The target, a putative zinc-dependent hydrolase of the beta-lactamase fold from Bacillota, had the sequence: MISVNIQSSILISGNVKIYFDPIKMDKKYDADYIFITHSHYDHFSKEDILNIKNDKTVIVCPYDVYDNCLEMGFKESNVFKVKPYEEYNFRVIKFKTVPAYNVSKPFHPKENNWVGYVIEFEGQTYYIAGDTDGLDENLSINVDTAFIPIGGTYTMDALEASEFVNKLKPKAVVPIHYGMVVGDEKDLNKFIENVDSSIKVDVLL

The starting antibody Fv had the sequence: VH: EVQLQQSGPELVQPGASVKISCKTSGYKKTNYVIHWVKQSHGKSLEWIGGISVPLVIPSYKQSFKDKATLTVDKSSSTAYMELNSLTSEDSAVYYCATTEFDYWGQGTLVTVSA VL: DILLTQSPAILSVSPGERVSFSCRASQSVKRYVHWFQQRINGSPRLLIEYASYSESGIPSRFSGSGSGTDFTLTINSVESEDIADYYCQQSKTWATTFGSGTKLEIK

Backbone model:
Amino acid sequence: MISVNIQSSILISGNVKIYFDPIKMDKKYDADYIFITHSHYDHFSKEDILNIKNDKTVIVCPYDVYDNCLEMGFKESNVFKVKPYEEYNFRVIKFKTVPAYNVSKPFHPKENNWVGYVIEFEGQTYYIAGDTDGLDENLSINVDTAFIPIGGTYTMDALEASEFVNKLKPKAVVPIHYGMVVGDEKDLNKFIENVDSSIKVDVLL
Amino acid sequence: EVQLQQSGPELVQPGASVKISCKTSGYKKTNYVIHWVKQSHGKSLEWIGGISVPLVIPSYKQSFKDKATLTVDKSSSTAYMELNSLTSEDSAVYYCATTEFDYWGQGTLVTVSA
Amino acid sequence: DILLTQSPAILSVSPGERVSFSCRASQSVKRYVHWFQQRINGSPRLLIEYASYSESGIPSRFSGSGSGTDFTLTINSVESEDIADYYCQQSKTWATTFGSGTKLEIK
Repeated sequence: MISVNIQSSILISGNVKIYFDPIKMDKKYDADYIFITHSHYDHFSKEDILNIKNDKTVIVCPYDVYDNCLEMGFKESNVFKVKPYEEYNFRVIKFKTVPAYNVSKPFHPKENNWVGYVIEFEGQTYYIAGDTDGLDENLSINVDTAFIPIGGTYTMDALEASEFVNKLKPKAVVPIHYGMVVGDEKDLNKFIENVDSSIKVDVLL
Repeated sequence: EVQLQQSGPELVQPGASVKISCKTSGYKKTNYVIHWVKQSHGKSLEWIGGISVPLVIPSYKQSFKDKATLTVDKSSSTAYMELNSLTSEDSAVYYCATTEFDYWGQGTLVTVSA
Repeated sequence: DILLTQSPAILSVSPGERVSFSCRASQSVKRYVHWFQQRINGSPRLLIEYASYSESGIPSRFSGSGSGTDFTLTINSVESEDIADYYCQQSKTWATTFGSGTKLEIK
């Protein structure tokens, strides 16, 4: 089961519950895994993480929020700090990290080593792009489902995102990061109009 | 309705500084940029820079890096541009605009006395 | 910087005529060109975004086309309220640039 709560807050649920950049979370304390793409306030929220974590929760995060995760009460053995181009096997989940940055905008510098995630879980593959431009080095990613920002301003806009998706050629794309903080319904419509018809567009927001 | 309300016209002496304000109201997006644009009399529009309101991250055109300073007061939704070391070449109308340049302030005339 | 050159500097036409504004970029900007109208003593007003998408509330007589380096704004039947300066803008780079402008005059 896949759901997008708001913005880029994603839940992939199967035999375990996997959260990405959780925002606006109820107190469920049900997270098995939490993945953080970067440290901006709309992706890394201490309050929301605390609402879903429990004593066994594993968190995967960039280096610049590692100490914050320890201060939230995660045991060091349950906190994994990552940078681009790393691979991990947690038995239930295999994943690798890829870069997520802006080419010319100042908001997501390459030197921050922020990440997107490529996840293999229950026979399906997922690309969670994070806040990024359409990077040429990410075009080699081959997944069933890609979660791609379309809101513009700090990330790809709808046209940039559709061009990237058409080159990436996932089986399905879930547009994210629009409508609430940046972007609106016009951005969604522009995105859908410009994505190749062979790619399924799943609107979960 | 979305409005960008700028501070009033300024008449200043060479070498002085001026600080222009731009208050945003009615804008439904919470994570936006305020851009600043210069227009000298009878000339085209020139981008000065922009500031992310929630992140408080300014960016500048290279030629304005030592001329302009962009700041924001998030509690009042007001962006500011300070221009320093004014010369007659700084006499212009200065506009603020939203991220996509879809909403603009009314402009602030700055006149640097000869 | 990406330079945007607009030609001609002045267009003088009669009401009801079709008029076209040219914008040429010094390098490809794909579809990232936007068009603005500025009336005397007014602020710029966004007309067309991404070469061809009309902004909400813009009269249907305005249209845009082009990609790469050559872009066109067209008014298919000029009205007296269209007296203004017209600017193109590129947003392919974050450091955005505006064109030199074309003044529209009505005879």

The site combined target loops (H40, Y41, S104 to F107, G151, T153, Y154, D157 and M180 to V182) with helical residues (L159, E160, E163, K186, D187, K190, E193 and N194). Binder residues are marked VH or VL and numbered sequentially along each chain, not by an antibody scheme. All structures and binding outcomes were computed, and none was measured. The starting Fv, which could not be placed reliably on the target, was the first working design.

## Design 1

VH K29Y left predicted engagement of the target about the same. The tyrosine, in CDR-H1, lay against target V181, V182 and G183 and hydrogen-bonded to the G183 backbone. These contacts brought no clear advantage, and the change was not kept.

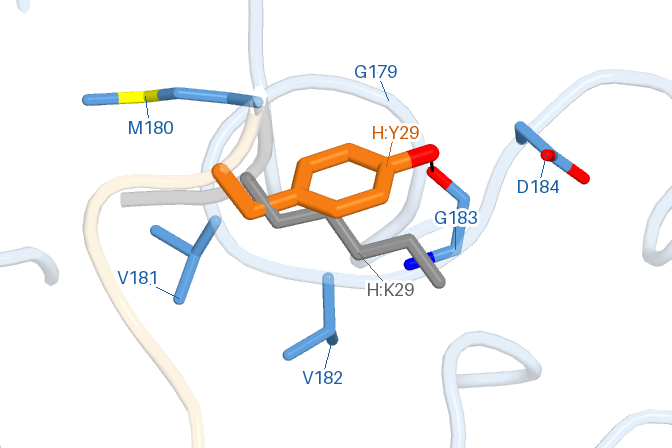
VH K29Y is shown near target M180 to G183, with the old side chain gray, the new one orange and target residues blue, as in all close-ups. Throughout, dashed lines are the polar contacts of just the one model drawn; the text follows the consensus of the predictions, so the two can differ.

## Design 2

With VH T30R+V33W and VL Y32F+S56W, predicted affinity fell. The set added bulk to CDR-H1 and CDR-L2 and removed a hydroxyl from CDR-L1. The binder's position was uncertain before and after, so no contact explained the loss.

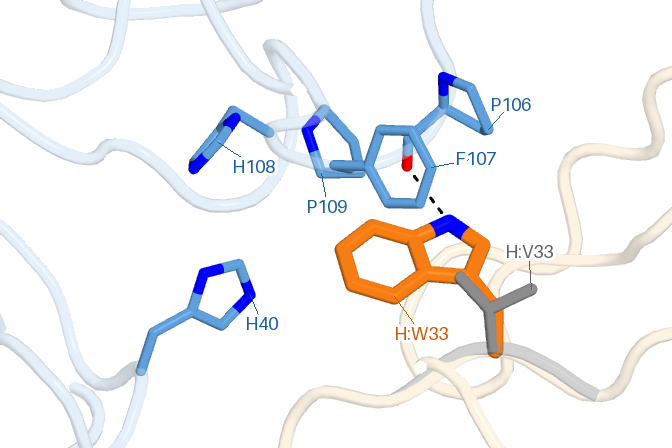
VH V33W is shown near target H40 and P106 to P109, with the old binder laid onto the new pose.

## Design 3

The binder bearing VH L55F+S59F+T99K and VL Y32V was predicted to underperform the working design. It gained aromatic rings in CDR-H2 and a positive charge in CDR-H3, and lost a ring in CDR-L1. No dependable binding mode emerged, and no single change could be blamed.

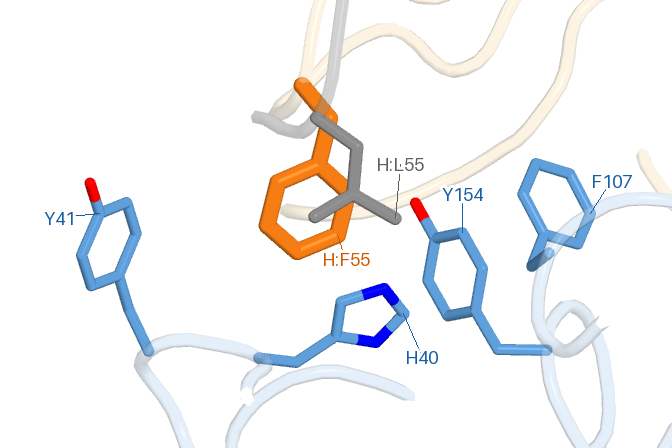
VH L55F is shown near target H40, Y41, F107 and Y154.

## Design 4

In silico, VH S59T and VL K30M+Y32I+S56T together lowered affinity. Both serines gained a methyl group, while CDR-L1 traded a charge and a phenol for nonpolar side chains. Its placement stayed uncertain, and the set was dropped.

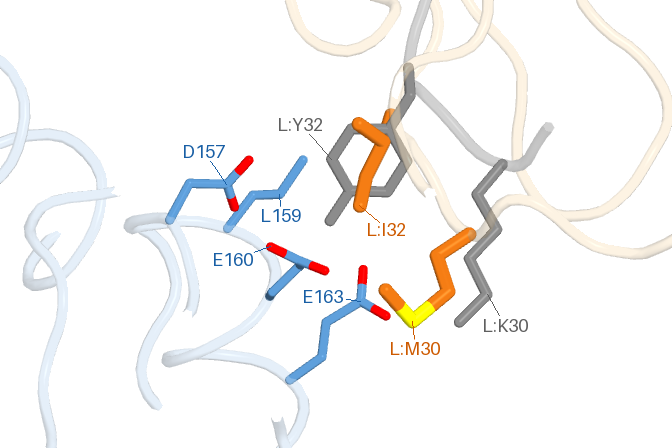
VL K30M+Y32I is shown near target D157, L159, E160 and E163.

## Design 5

The VH T30E variant was modelled as on par with the working design. Replacing a small polar residue in CDR-H1 with an acid did not settle the binder on the target, and threonine was retained.

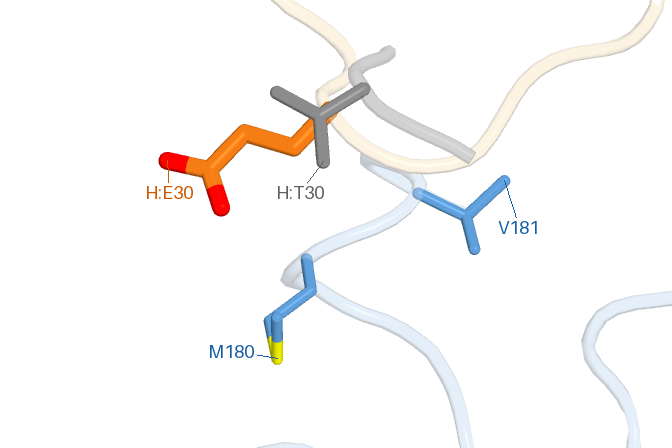
VH T30E is shown near target M180 and V181.

## Design 6

VH K28R gave a binder predicted to match the working design. Arginine preserved the positive charge in CDR-H1 and offered more hydrogen-bond donors, but no reliable contact could be assigned to either residue. The change was not kept.

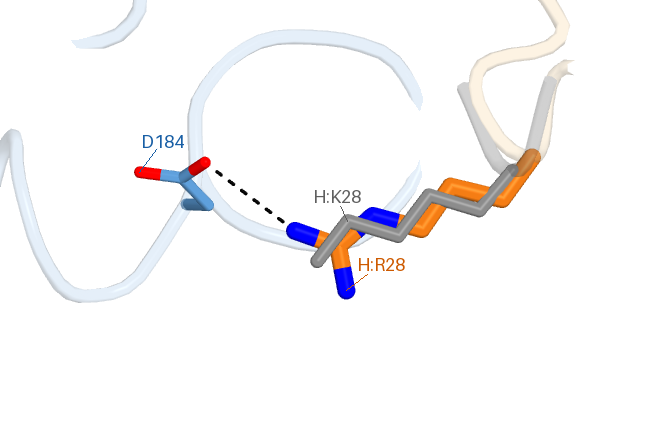
VH K28R is shown near target D184.

## Design 7

The predicted outcome of VH T30K and VL Y32R+T93I+W94F was a loss of engagement. The set added positive charge to CDR-H1 and CDR-L1 and removed polar groups from CDR-L3. Without a trustworthy model of the complex, the effects could not be separated.

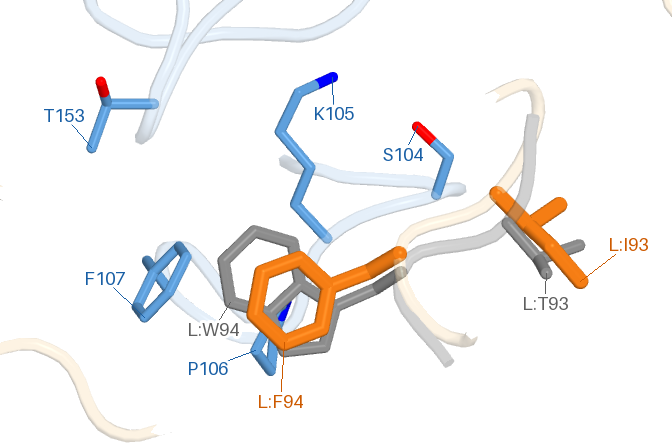
VL T93I+W94F is shown near target S104 to F107 and T153.

## Design 8

With VH N31F, computed affinity stayed about where it was. An aromatic ring in place of the CDR-H1 amide was not enough to define an interface, and asparagine was retained.

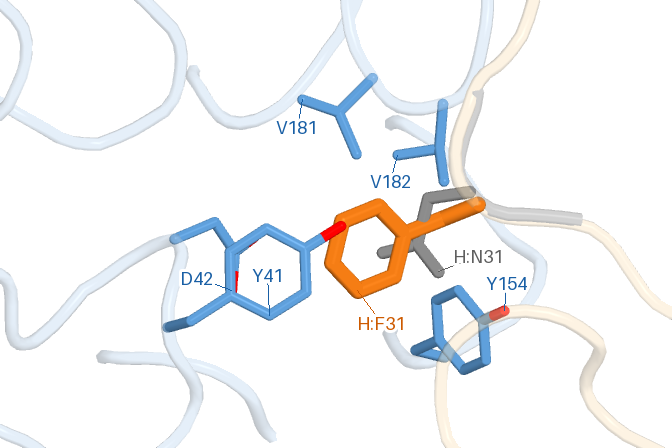
VH N31F is shown near target Y41, D42, Y154, V181 and V182.

## Design 9

The binder bearing VH N31T and VL Y32A+Y50N+Y53T fell short of the working design in the prediction. Stripping tyrosines from CDR-L1 and CDR-L2 may have removed useful aromatic surface, although the poorly defined complex could not confirm this.

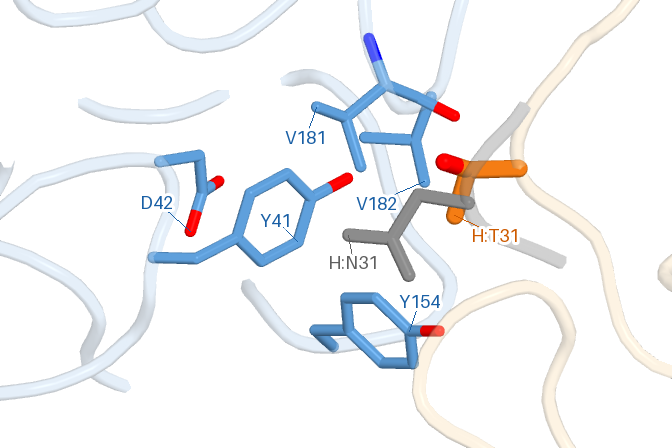
VH N31T is shown near target Y41, D42, Y154, V181 and V182.

## Design 10

VL W94P was expected to lower affinity. Proline removed a large ring from CDR-L3, along with the backbone NH, and restricted the loop's shape. Any of these could have mattered, since the contacts remained unresolved.

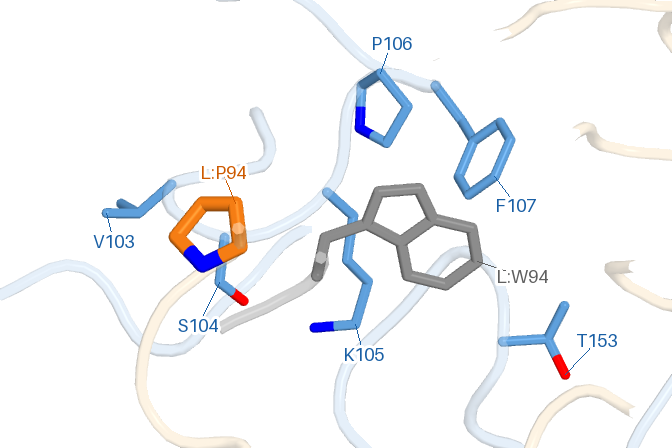
VL W94P is shown near target V103 to F107 and T153.

## Design 11

The VL Y53F variant performed worse than the working design in the model. Only a hydroxyl in CDR-L2 was removed, which suggested a polar role for this tyrosine, though no partner could be identified with confidence. The starting sequence remained the working design.

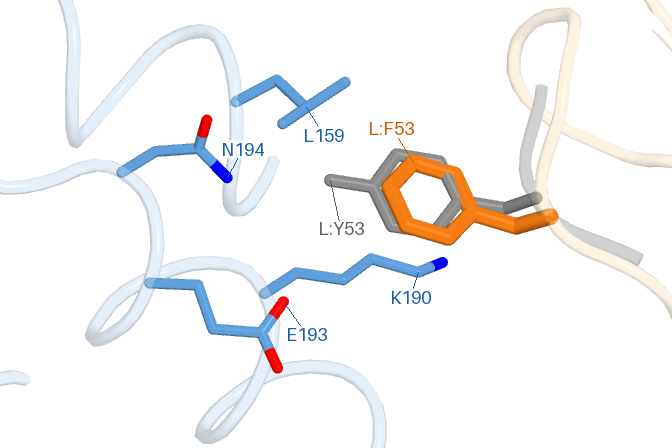
VL Y53F is shown near target L159, K190, E193 and N194.

## Design 12

VH Y32P gave a predicted improvement over the working design, and the binder now took a well-defined position. The proline, in CDR-H1, rested against target Y154 and V182, and its backbone hydrogen-bonded to Y154. Its compact, rigid ring may have shaped the loop to fit this largely nonpolar surface. This became the working design.

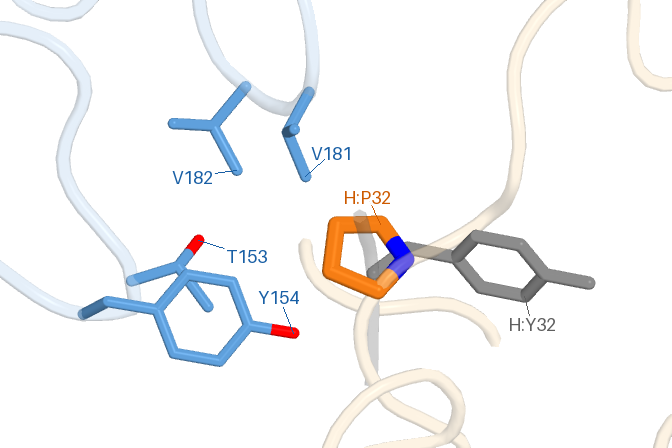
VH Y32P is shown near target T153, Y154, V181 and V182.

## Design 13

The predicted outcome of VH L55S was a large loss. The leucine, in CDR-H2, had nestled against target H40, F107 and Y154, and with serine the binder could no longer be placed reliably. A small polar side chain probably could not cover these aromatic rings, which pointed to VH L55 as a hydrophobic anchor. Leucine was retained.

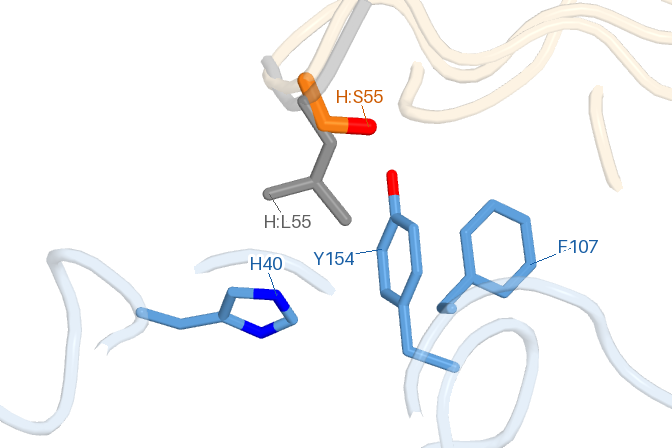
VH L55S is shown near target H40, F107 and Y154.

## Design 14

With VL Y32H+W94F, predicted affinity rose sharply. VL Y32 had touched target D157 and E160, hydrogen-bonding to D157 and the E160 backbone. The shorter histidine kept only the interactions with D157. VL W94 had lain along target K105, P106 and F107, whereas phenylalanine kept P106 and F107 and formed a backbone-to-backbone hydrogen bond with S104.

Elsewhere, VL Y50 gained contact with target D157, and VL K92 made a backbone hydrogen bond to S104. VH I57 lost contact with P106, and VL K30 came near the like-charged K167. The smaller rings may have let VL seat better, but neither change was tested alone, and VL W94F had also been part of the loss in design 7. Both were carried forward.

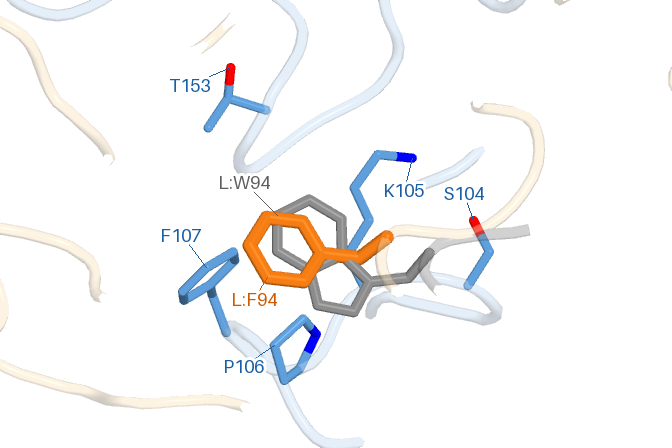
VL W94F is shown near target S104 to F107 and T153.

## Design 15

The binder bearing VL V33I was predicted to perform like the working design. Neither residue at this CDR-L1 position made lasting contact with the target. VL K30 was no longer close to target K167, but this brought no clear benefit, and valine was retained.

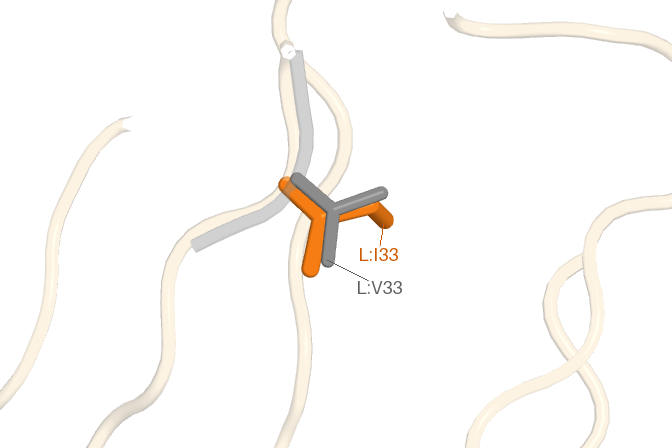
VL V33I is shown with no target residue close enough to be drawn.

## Design 16

In silico, VH E100R raised affinity. The glutamate, in CDR-H3, had sat close to another acid, target D187, and arginine formed a salt bridge with that residue instead. Turning repulsion into attraction was the likely source of the gain, and the change entered the working design.

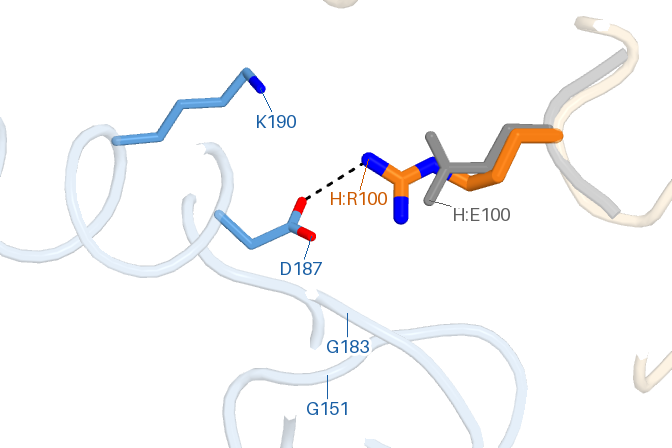
VH E100R is shown near target G151, G183, D187 and K190.

## Design 17

The VH K29Y+T30M+V33L+T99S variant performed better than the working design in the model. In CDR-H1, VH Y29 gave up the lysine's hydrogen bonds to the backbone of target G179 and G183 and leaned on M180. VH T30 had only grazed V181, whereas methionine reached both V181 and Y41. VH V33 had brushed T153 and Y154, whereas leucine sat against T153 and F107. In CDR-H3, VH S99 replaced the threonine's packing against T153 with a hydrogen bond.

Fuller nonpolar contact from CDR-H1 plausibly outweighed the lost hydrogen bonds, which included those from VL K92 and F94 to target S104. No single change could be credited, and VH K29Y alone had made little difference in the starting sequence. All four were kept.

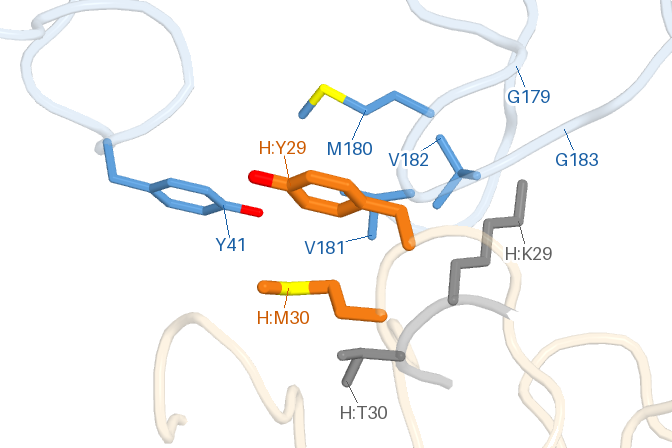
VH K29Y+T30M is shown near target Y41 and G179 to G183.

## The resulting binder

Design 17 was the best overall, with a confidently modelled interface and far better predicted binding than the start. It carried VH K29Y+T30M+Y32P+V33L+T99S+E100R and VL Y32H+W94F, and its sequence was: VH: EVQLQQSGPELVQPGASVKISCKTSGYKYMNPLIHWVKQSHGKSLEWIGGISVPLVIPSYKQSFKDKATLTVDKSSSTAYMELNSLTSEDSAVYYCATSRFDYWGQGTLVTVSA VL: DILLTQSPAILSVSPGERVSFSCRASQSVKRHVHWFQQRINGSPRLLIEYASYSESGIPSRFSGSGSGTDFTLTINSVESEDIADYYCQQSKTFATTFGSGTKLEIK

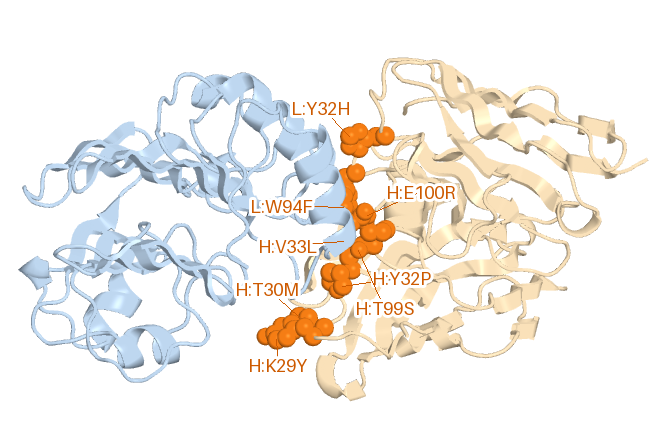
The final complex is shown with the target pale blue, the binder pale orange and the side chains that differ from the start as orange spheres.

## What the predictions favored

The predictions favored nonpolar side chains over the target loops. The clearest single-change evidence was for a rigid proline at VH 32, against target Y154, V181 and V182, and a hydrophobic leucine at VH 55, against H40, F107 and Y154. VH Y29 and M30 extended this surface to M180, V181 and Y41, while VH L33, VH I57 and VL F94 gathered around F107. Small hydroxyl side chains at VH 52 and 99 hydrogen-bonded to Y154 and T153, respectively.

Along the target helices, the models favored complementary charges and polar rings. VH R100 paired with target D187 despite the nearby K190, VL E49 with K190, and VL K30 with E163. VL H32 and Y50 hydrogen-bonded to the adjoining D157, VL R31 to N194, and VL Y53 to E193 and N194, consistent with the cost of removing that tyrosine's hydroxyl. Several of these roles rested on modelled contacts alone.

The predictions argued against a small polar residue at VH 55, an acid at VH 100, proline at VL 94 and phenylalanine at VL 53. Phenylalanine, valine, isoleucine, arginine and alanine at VL 32 appeared only in unfavorable combinations, so the safer choice there was a ring able to hydrogen-bond to target D157.